The target is the molybdopterin synthase sulfur carrier subunit from Actinomycetes.

Target sequence: MEPVRVRLFAAAREAAGTSETTAEVATLGDLLDDLMRRYEDLGPVLTRCSVLLDGTRTTDRATVIPAGGTVDVLPPFAGG

Starting nanobody, numbered sequentially: QVQLQESGGGLVQAGGSLRLSCAASGGTSSLFAMAWFRQAPGKAREFAAGIIILVGYKDYEDSVKGRFTISRDNAKNTMYLQMNSLKPEDTAVYYCAAVSEDDYDGYSPLSDFTYWGKGTQVTVSS

Co-folded model of the target and the binder:
Amino acid sequence: MEPVRVRLFAAAREAAGTSETTAEVATLGDLLDDLMRRYEDLGPVLTRCSVLLDGTRTTDRATVIPAGGTVDVLPPFAGG
Amino acid sequence: QVQLQESGGGLVQAGGSLRLSCAASGGTSSLFAMAWFRQAPGKAREFAAGIIILVGYKDYEDSVKGRFTISRDNAKNTMYLQMNSLKPEDTAVYYCAAVSEDDYDGYSPLSDFTYWGKGTQVTVSS
Repeated sequence: MEPVRVRLFAAAREAAGTSETTAEVATLGDLLDDLMRRYEDLGPVLTRCSVLLDGTRTTDRATVIPAGGTVDVLPPFAGG
Repeated sequence: QVQLQESGGGLVQAGGSLRLSCAASGGTSSLFAMAWFRQAPGKAREFAAGIIILVGYKDYEDSVKGRFTISRDNAKNTMYLQMNSLKPEDTAVYYCAAVSEDDYDGYSPLSDFTYWGKGTQVTVSS
């Protein structure tokens, strides 16, 4: 299974200390849990972030991430 | 130093359309987001529409969704706002704004954006 590509922007990038990482996960919820486990400072920032799955804003933790999909993590745009 | 220049404002009848442009120049390679804010007489400056440059993600204030479309021409470093079905309440000075990734944290919209144009007046008559 191809890993999920994760791109981290702005405050999320700063909190993680990297602009990009990968994960082998099946759902959005598992991805978020994986990121918070790997990056201690990312948790508080993630609660405010918009998450895009292949360019589409996605909020449901049960959403399946296609193999090789791209997830973008963005701080809220202009007040949420 | 990024410099922003708005154009395309004017007087238009309700139901009409205008297209605003914002040309960016200077050190634009570090820009993360651009946005349009608007300030109606006697009101606070408020977010209208924004775009995250690298990913193309767009967001709109609820009162303009479906009527306004933001876009960007990366080759020209120019952002556009297509405003359709204009209403008298859309009357405002419209400001182009931009911010680098290092300055953007998402806590306060007006304080996150560090580069501002001078604004362009849009007046919608009934």

All structures were generated by a model, and the binding effects were predicted from their interfaces rather than measured.

## Round 1

D59S replaced a CDR2 aspartate lying against target F77. Predicted binding was improved, and the variant became the incumbent. Serine kept that contact, while binder Y57 gained F77 and binder F47 lost it. Removing a charge beside a hydrophobic ring may have helped.

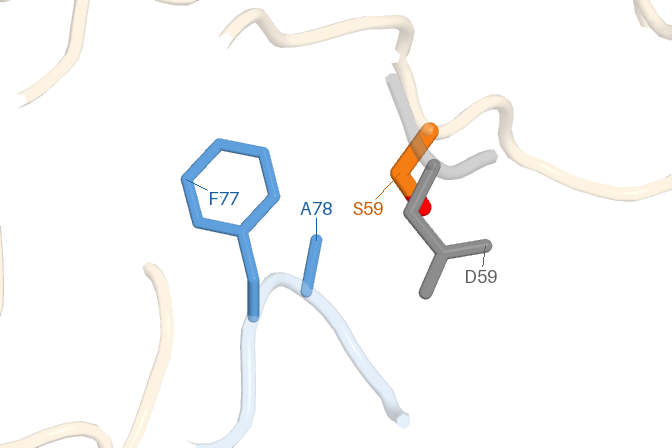
D59S near target F77 and A78, with old side chains gray, new ones orange and target residues blue. In every panel, a dashed line is a polar contact in that particular model; the text goes by what most predictions agree on, which may be fewer bonds.

## Round 2

I51V, Y104D and Y107F were combined. Binder I51 and Y107 had only grazed the target, whereas Y104 in CDR3 packed against target P75 and F77 and hydrogen-bonded to the P76 backbone. The variant ranked far worse and could not be placed reliably. Aspartate plausibly suited that nonpolar patch poorly, though its effect was not isolated.

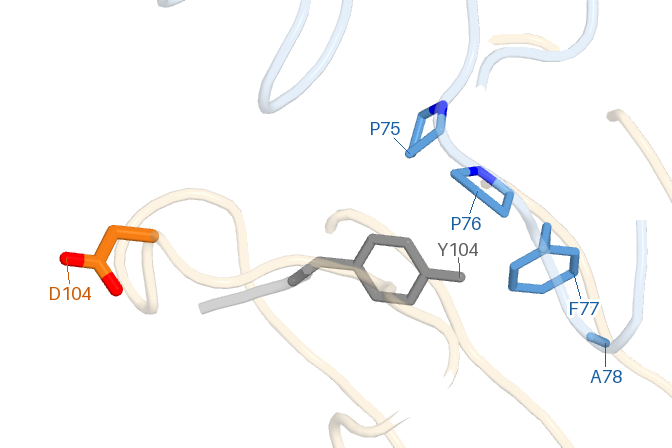
Y104D overlaid on the earlier pose, near target P75 to A78.

## Round 3

S59D restored the aspartate beside target F77, and Y104F removed the hydroxyl from the ring on target P75 and F77. Predicted affinity was higher. The new incumbent differed from the start only by Y104F, which isolated its benefit. F104 lost the hydrogen bond to target P76 but added packing on A10 and a backbone hydrogen bond with A11. A wholly nonpolar ring apparently fitted better.

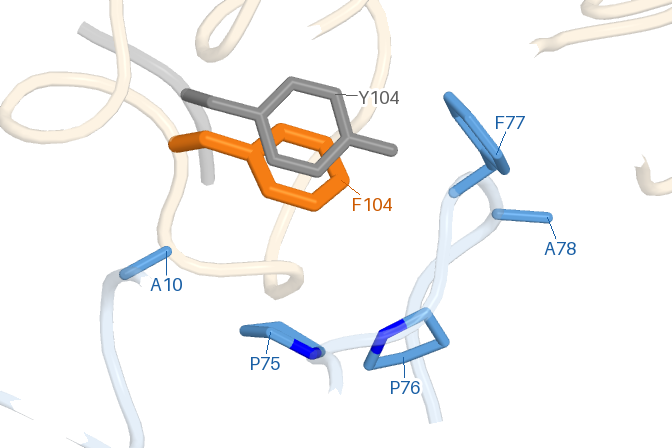
Y104F with target A10 and P75 to A78.

## Round 4

Y57W enlarged the CDR2 ring covering target S50, L52, R57 and L74, and D59E lengthened the acid beside target F77. The ranking hardly moved, and the incumbent stayed. Tryptophan covered the same residues and glutamate hydrogen-bonded to the F77 backbone, with no evident net benefit.

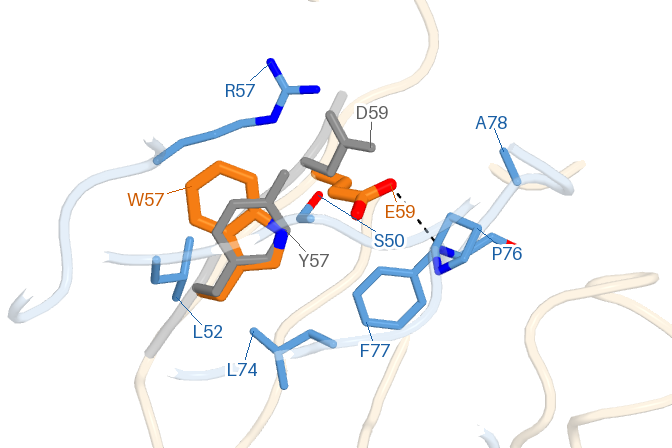
Y57W and D59E with target S50, L52, R57, L74 and F77.

## Round 5

I52Y altered a CDR2 contact with target L74 and F77, and F104P removed the ring on target A10, P75 and F77. By the model, this variant was far less likely to bind. The pose shifted: Y52 reached target P75, but P104 made no lasting contact and binder E101 left A10. Tyrosine's bulk, the missing ring or both could have been responsible.

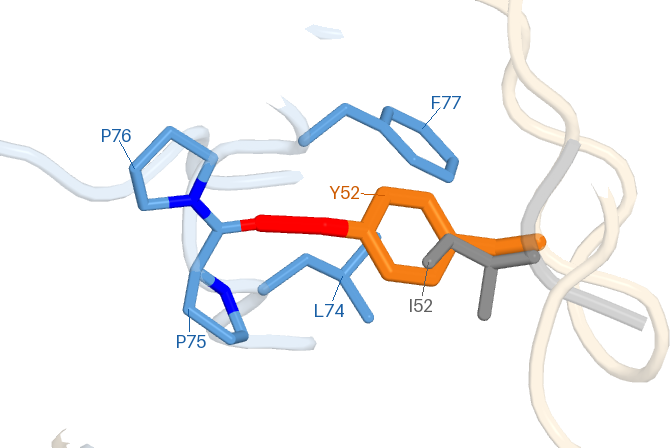
I52Y with target L74 to F77.

## Round 6

G106I added a side chain to a CDR3 glycine whose backbone hydrogen-bonded to target R48 and G79. Predicted binding was greatly reduced. Isoleucine touched target A11 and kept the R48 bond, but the G79 bond vanished, as did binder F104's contacts with A11 and F77. The branched side chain probably disturbed the loop's fit.

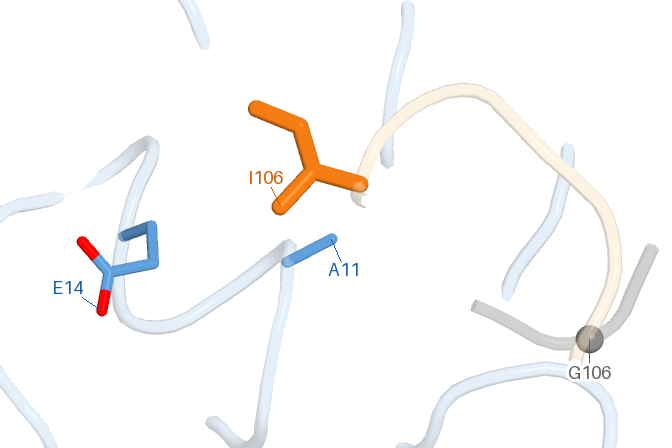
G106I near target A11 and E14, with the old binder overlaid on the new pose.

## Round 7

G106Y and Y107H changed residues contacting target R48, and F113I removed a CDR3 ring from target F77. The combination ranked far worse, with no dependable pose. Bulk at binder position 106 might have sufficed, given round 6, but the other mutations could have contributed.

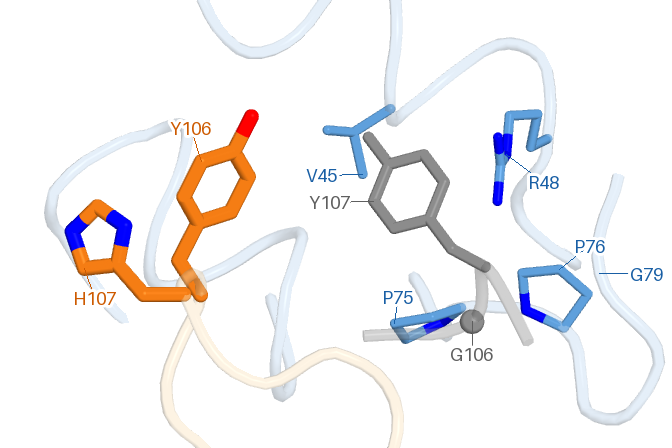
G106Y and Y107H overlaid on the earlier pose, near target V45, R48 and G79.

## Round 8

I52V shortened the side chain against target L74 and F77. Predicted binding was essentially unchanged, and isoleucine was retained. Valine made the same contacts, suggesting that the extra carbon was dispensable.

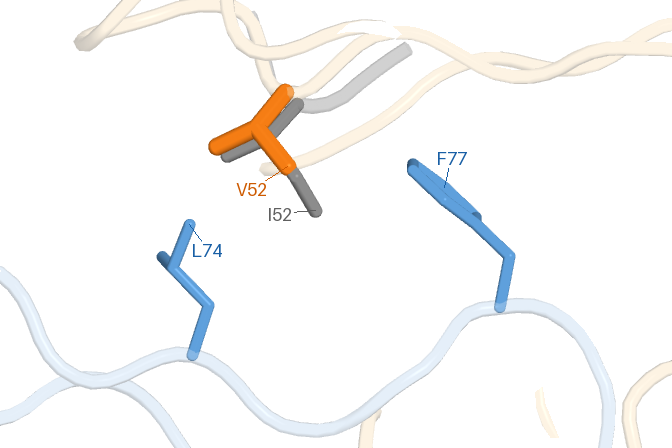
I52V with target L74 and F77.

## Round 9

Y57F, D102L and F104P were tested together. Binder Y57 had covered target S50, L52, R57 and L74, D102 had no persistent partner, and F104 lay on target A10, P75 and F77. Predicted affinity was much lower, and the model found no convincing pose. Proline at 104, shared with round 5, was a likely contributor.

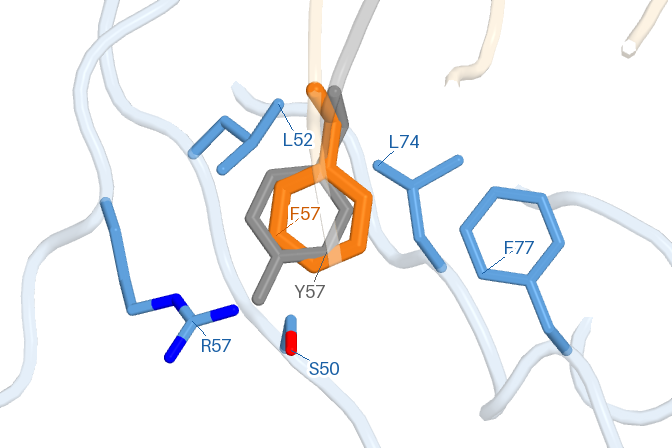
Y57F with target S50, L52, R57, L74 and F77.

## Round 10

Y57F alone removed the hydroxyl from the ring over target S50, L52, R57 and L74. It ranked about level with the incumbent and was not adopted. Phenylalanine kept those contacts and added target F77. The hydroxyl thus seemed unnecessary, pointing to D102L or F104P as the cause in round 9.

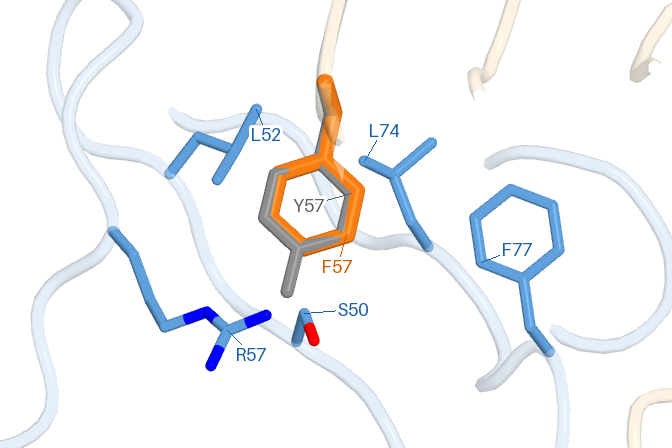
Y57F alone with target S50, L52, R57, L74 and F77.

## Round 11

A33Y enlarged a CDR1 contact with target F77, E101I removed a salt bridge to target R13 and a hydrogen bond to the A10 backbone, and D105R reversed a charge at the interface's edge. Predicted binding fell sharply. In a shifted pose, Y33 still touched F77, I101 met target F9, and R105 paired with target E14 but approached R13. Trading attraction to R13 for repulsion may have been costly, as may the bulk at 33.

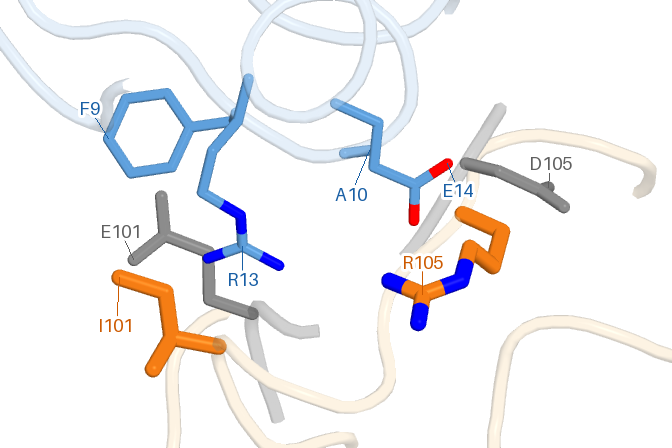
E101I and D105R near target F9, A10, R13 and E14, with the old binder overlaid on the new pose.

## Round 12

Y57F, on the ring over target L52 and L74, joined F104I, at the contact with target A10, P75 and F77, and P109L, beside target A78. The model judged binding much less likely. The pose moved, with I104 leaving P75 and F77 and L109 occupying them. Since Y57F alone was neutral, the CDR3 mutations were the probable cause.

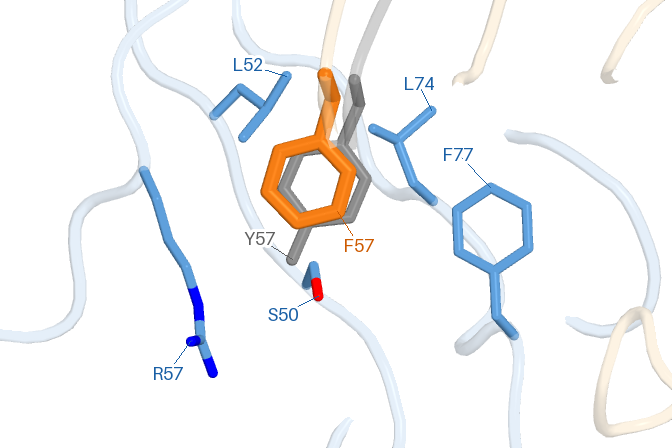
Y57F amid target S50, L52, R57, L74 and F77.

## Round 13

L31I changed a CDR1 residue without a stable contact, L54V shortened a CDR2 contact with target F9, and D105T neutralized a residue skimming target A11 and P75. Predicted affinity was higher, and all three entered the incumbent. Contacts scarcely changed, apart from T105 brushing target R48, so they explained little and no single mutation could be credited.

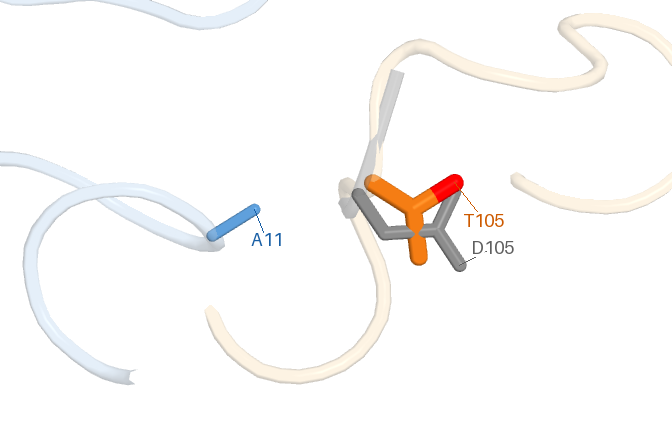
D105T beside target A11.

## Round 14

G106A added a methyl where the binder backbone bonded to target R48, and Y107I replaced the ring lying against that arginine. The pair ranked worse. A106 kept the bond and touched target P75 and P76, but I107 lost steady contact. The cost may have come from restricting the loop or losing an aromatic partner for arginine.

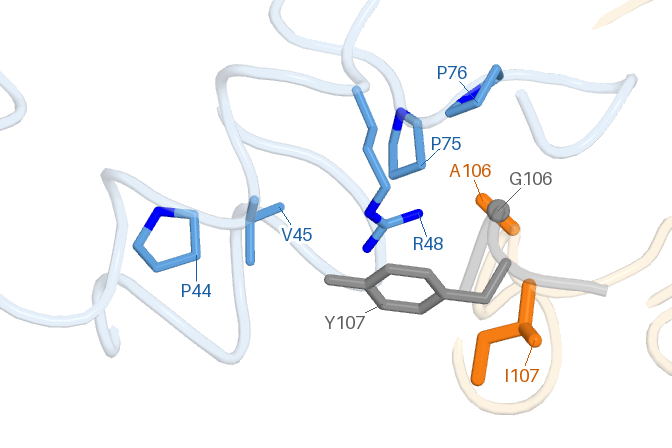
G106A and Y107I with target V45, R48, P75 and P76.

## Round 15

G50I enlarged a glycine grazing target F77, Y57I removed the ring over target S50, L52, R57 and L74, and Y107A removed the one on target R48. Predicted affinity was far lower. I50 reached F77 while binder A33 and F47 lost it, I57 touched only L52 and F77, and A107 disengaged. Crowding and lost aromatic coverage were both plausible causes.

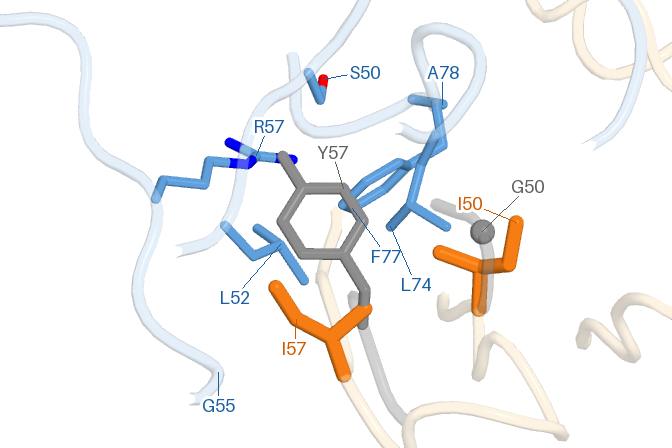
Y57I and G50I with target S50, L52, R57, L74 and F77.

## Round 16

I51F enlarged a residue in marginal contact with target F77, and D59T replaced the acid against that ring. The variant ranked much worse. Both positions kept their contacts, although binder F32 lost target A10 and Y57 lost target S50. Because serine and glutamate had been tolerated at 59, strain from F51 was a tentative explanation.

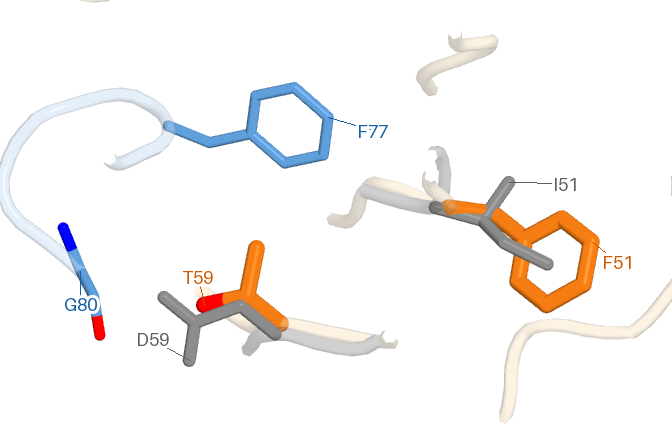
D59T and I51F near target F77 and G80.

## Round 17

V54T made the contact with target F9 polar, F104Y restored the hydroxyl near target P75, and F113I removed a ring from target F77. Predicted binding was strongly reduced. Y104 kept its packing and hydrogen-bonded to the P75 backbone, but T54 and I113 both lost their grip. Diminished hydrophobic contact probably compounded the reversal of Y104F.

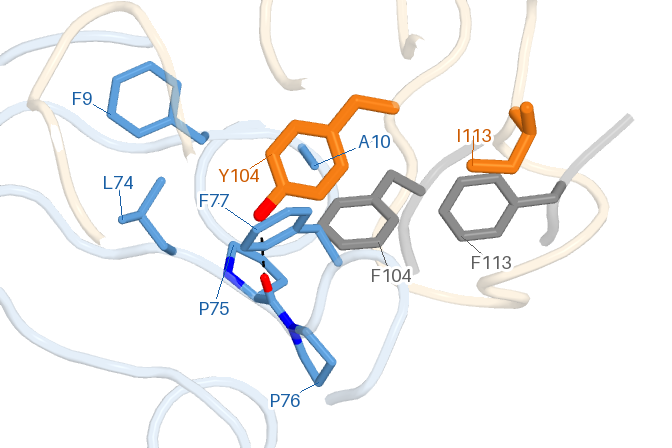
F104Y and F113I with target F9, A10 and L74 to F77.

## Round 18

F32G removed the CDR1 ring on target F9 and A10, G50R put a long, charged side chain near target F77, and Y107S removed the ring on target R48. Binding was far less likely by the model, which gave no reliable pose. Any of the three could have been disruptive.

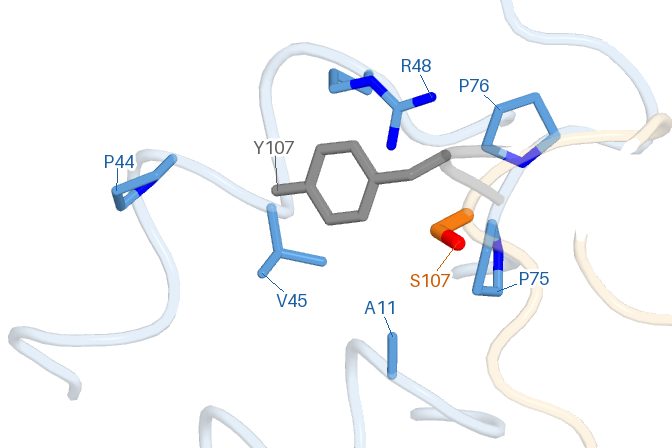
Y107S overlaid on the earlier pose, near target V45, R48, P75 and P76.

## Round 19

Y57Q replaced the ring over target S50, L52, R57 and L74, while T105S and P109S changed residues that only lightly touched the target. Predicted affinity dropped steeply. Q57 kept only L52, S105 remained peripheral, S109 lost contact, and binder G106 lost its bond to target R48. Reduced coverage at 57 and a looser CDR3 may both have mattered.

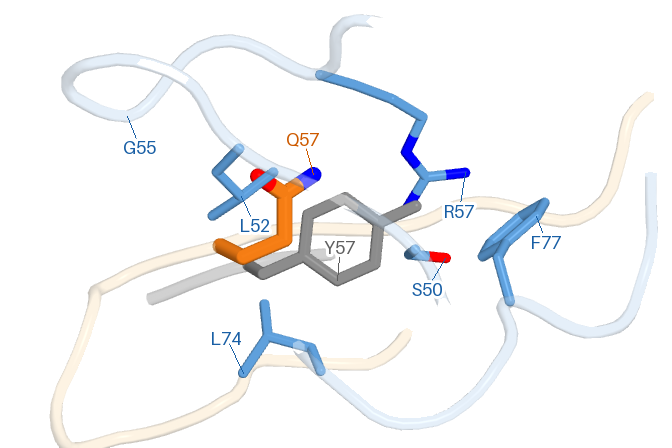
Y57Q with target S50, L52, R57, L74 and F77.

## What the predictions favored

The best design came from round 13 and carried L31I, L54V, Y104F and D105T. It ranked far better than the start, with a moderately confident predicted interface.

Final sequence: QVQLQESGGGLVQAGGSLRLSCAASGGTSSIFAMAWFRQAPGKAREFAAGIIIVVGYKDYEDSVKGRFTISRDNAKNTMYLQMNSLKPEDTAVYYCAAVSEDDFTGYSPLSDFTYWGKGTQVTVSS

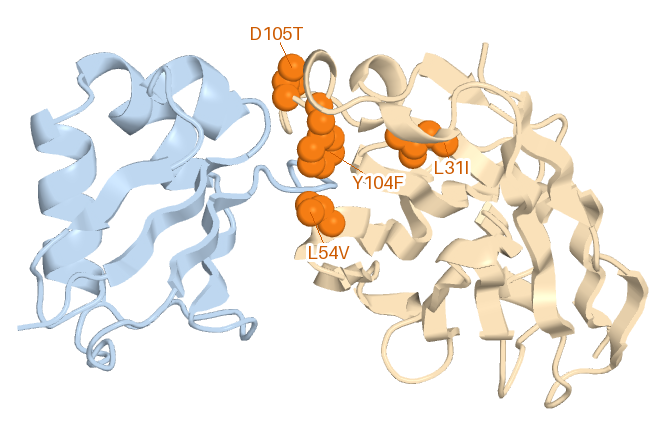
The final complex, with the target pale blue, the binder pale orange and side chains differing from the start as orange spheres.

The predictions favored a largely nonpolar enclosure of target F77, formed by binder A33, F47, I52, F104 and F113, with D59 alongside. Phenylalanine was preferred to tyrosine at 104, while isoleucine or valine served at 52. Binder F32, V54 and V55 covered target F9. An aromatic residue at binder 57, whether tyrosine, phenylalanine or tryptophan, suited the strand surface around target L52 and L74. The best design also paired acidic E101 and D102 with target R13, and set the G106 backbone and Y107 ring against target R48.

The clearest thing to avoid was bulk at binder 106. Nonaromatic residues at 57, 104, 107 or 113, large ones at 33, 50, 51 or 52, and loss of F32 or E101 also accompanied poorer predicted binding, although only in combinations that left their individual costs uncertain.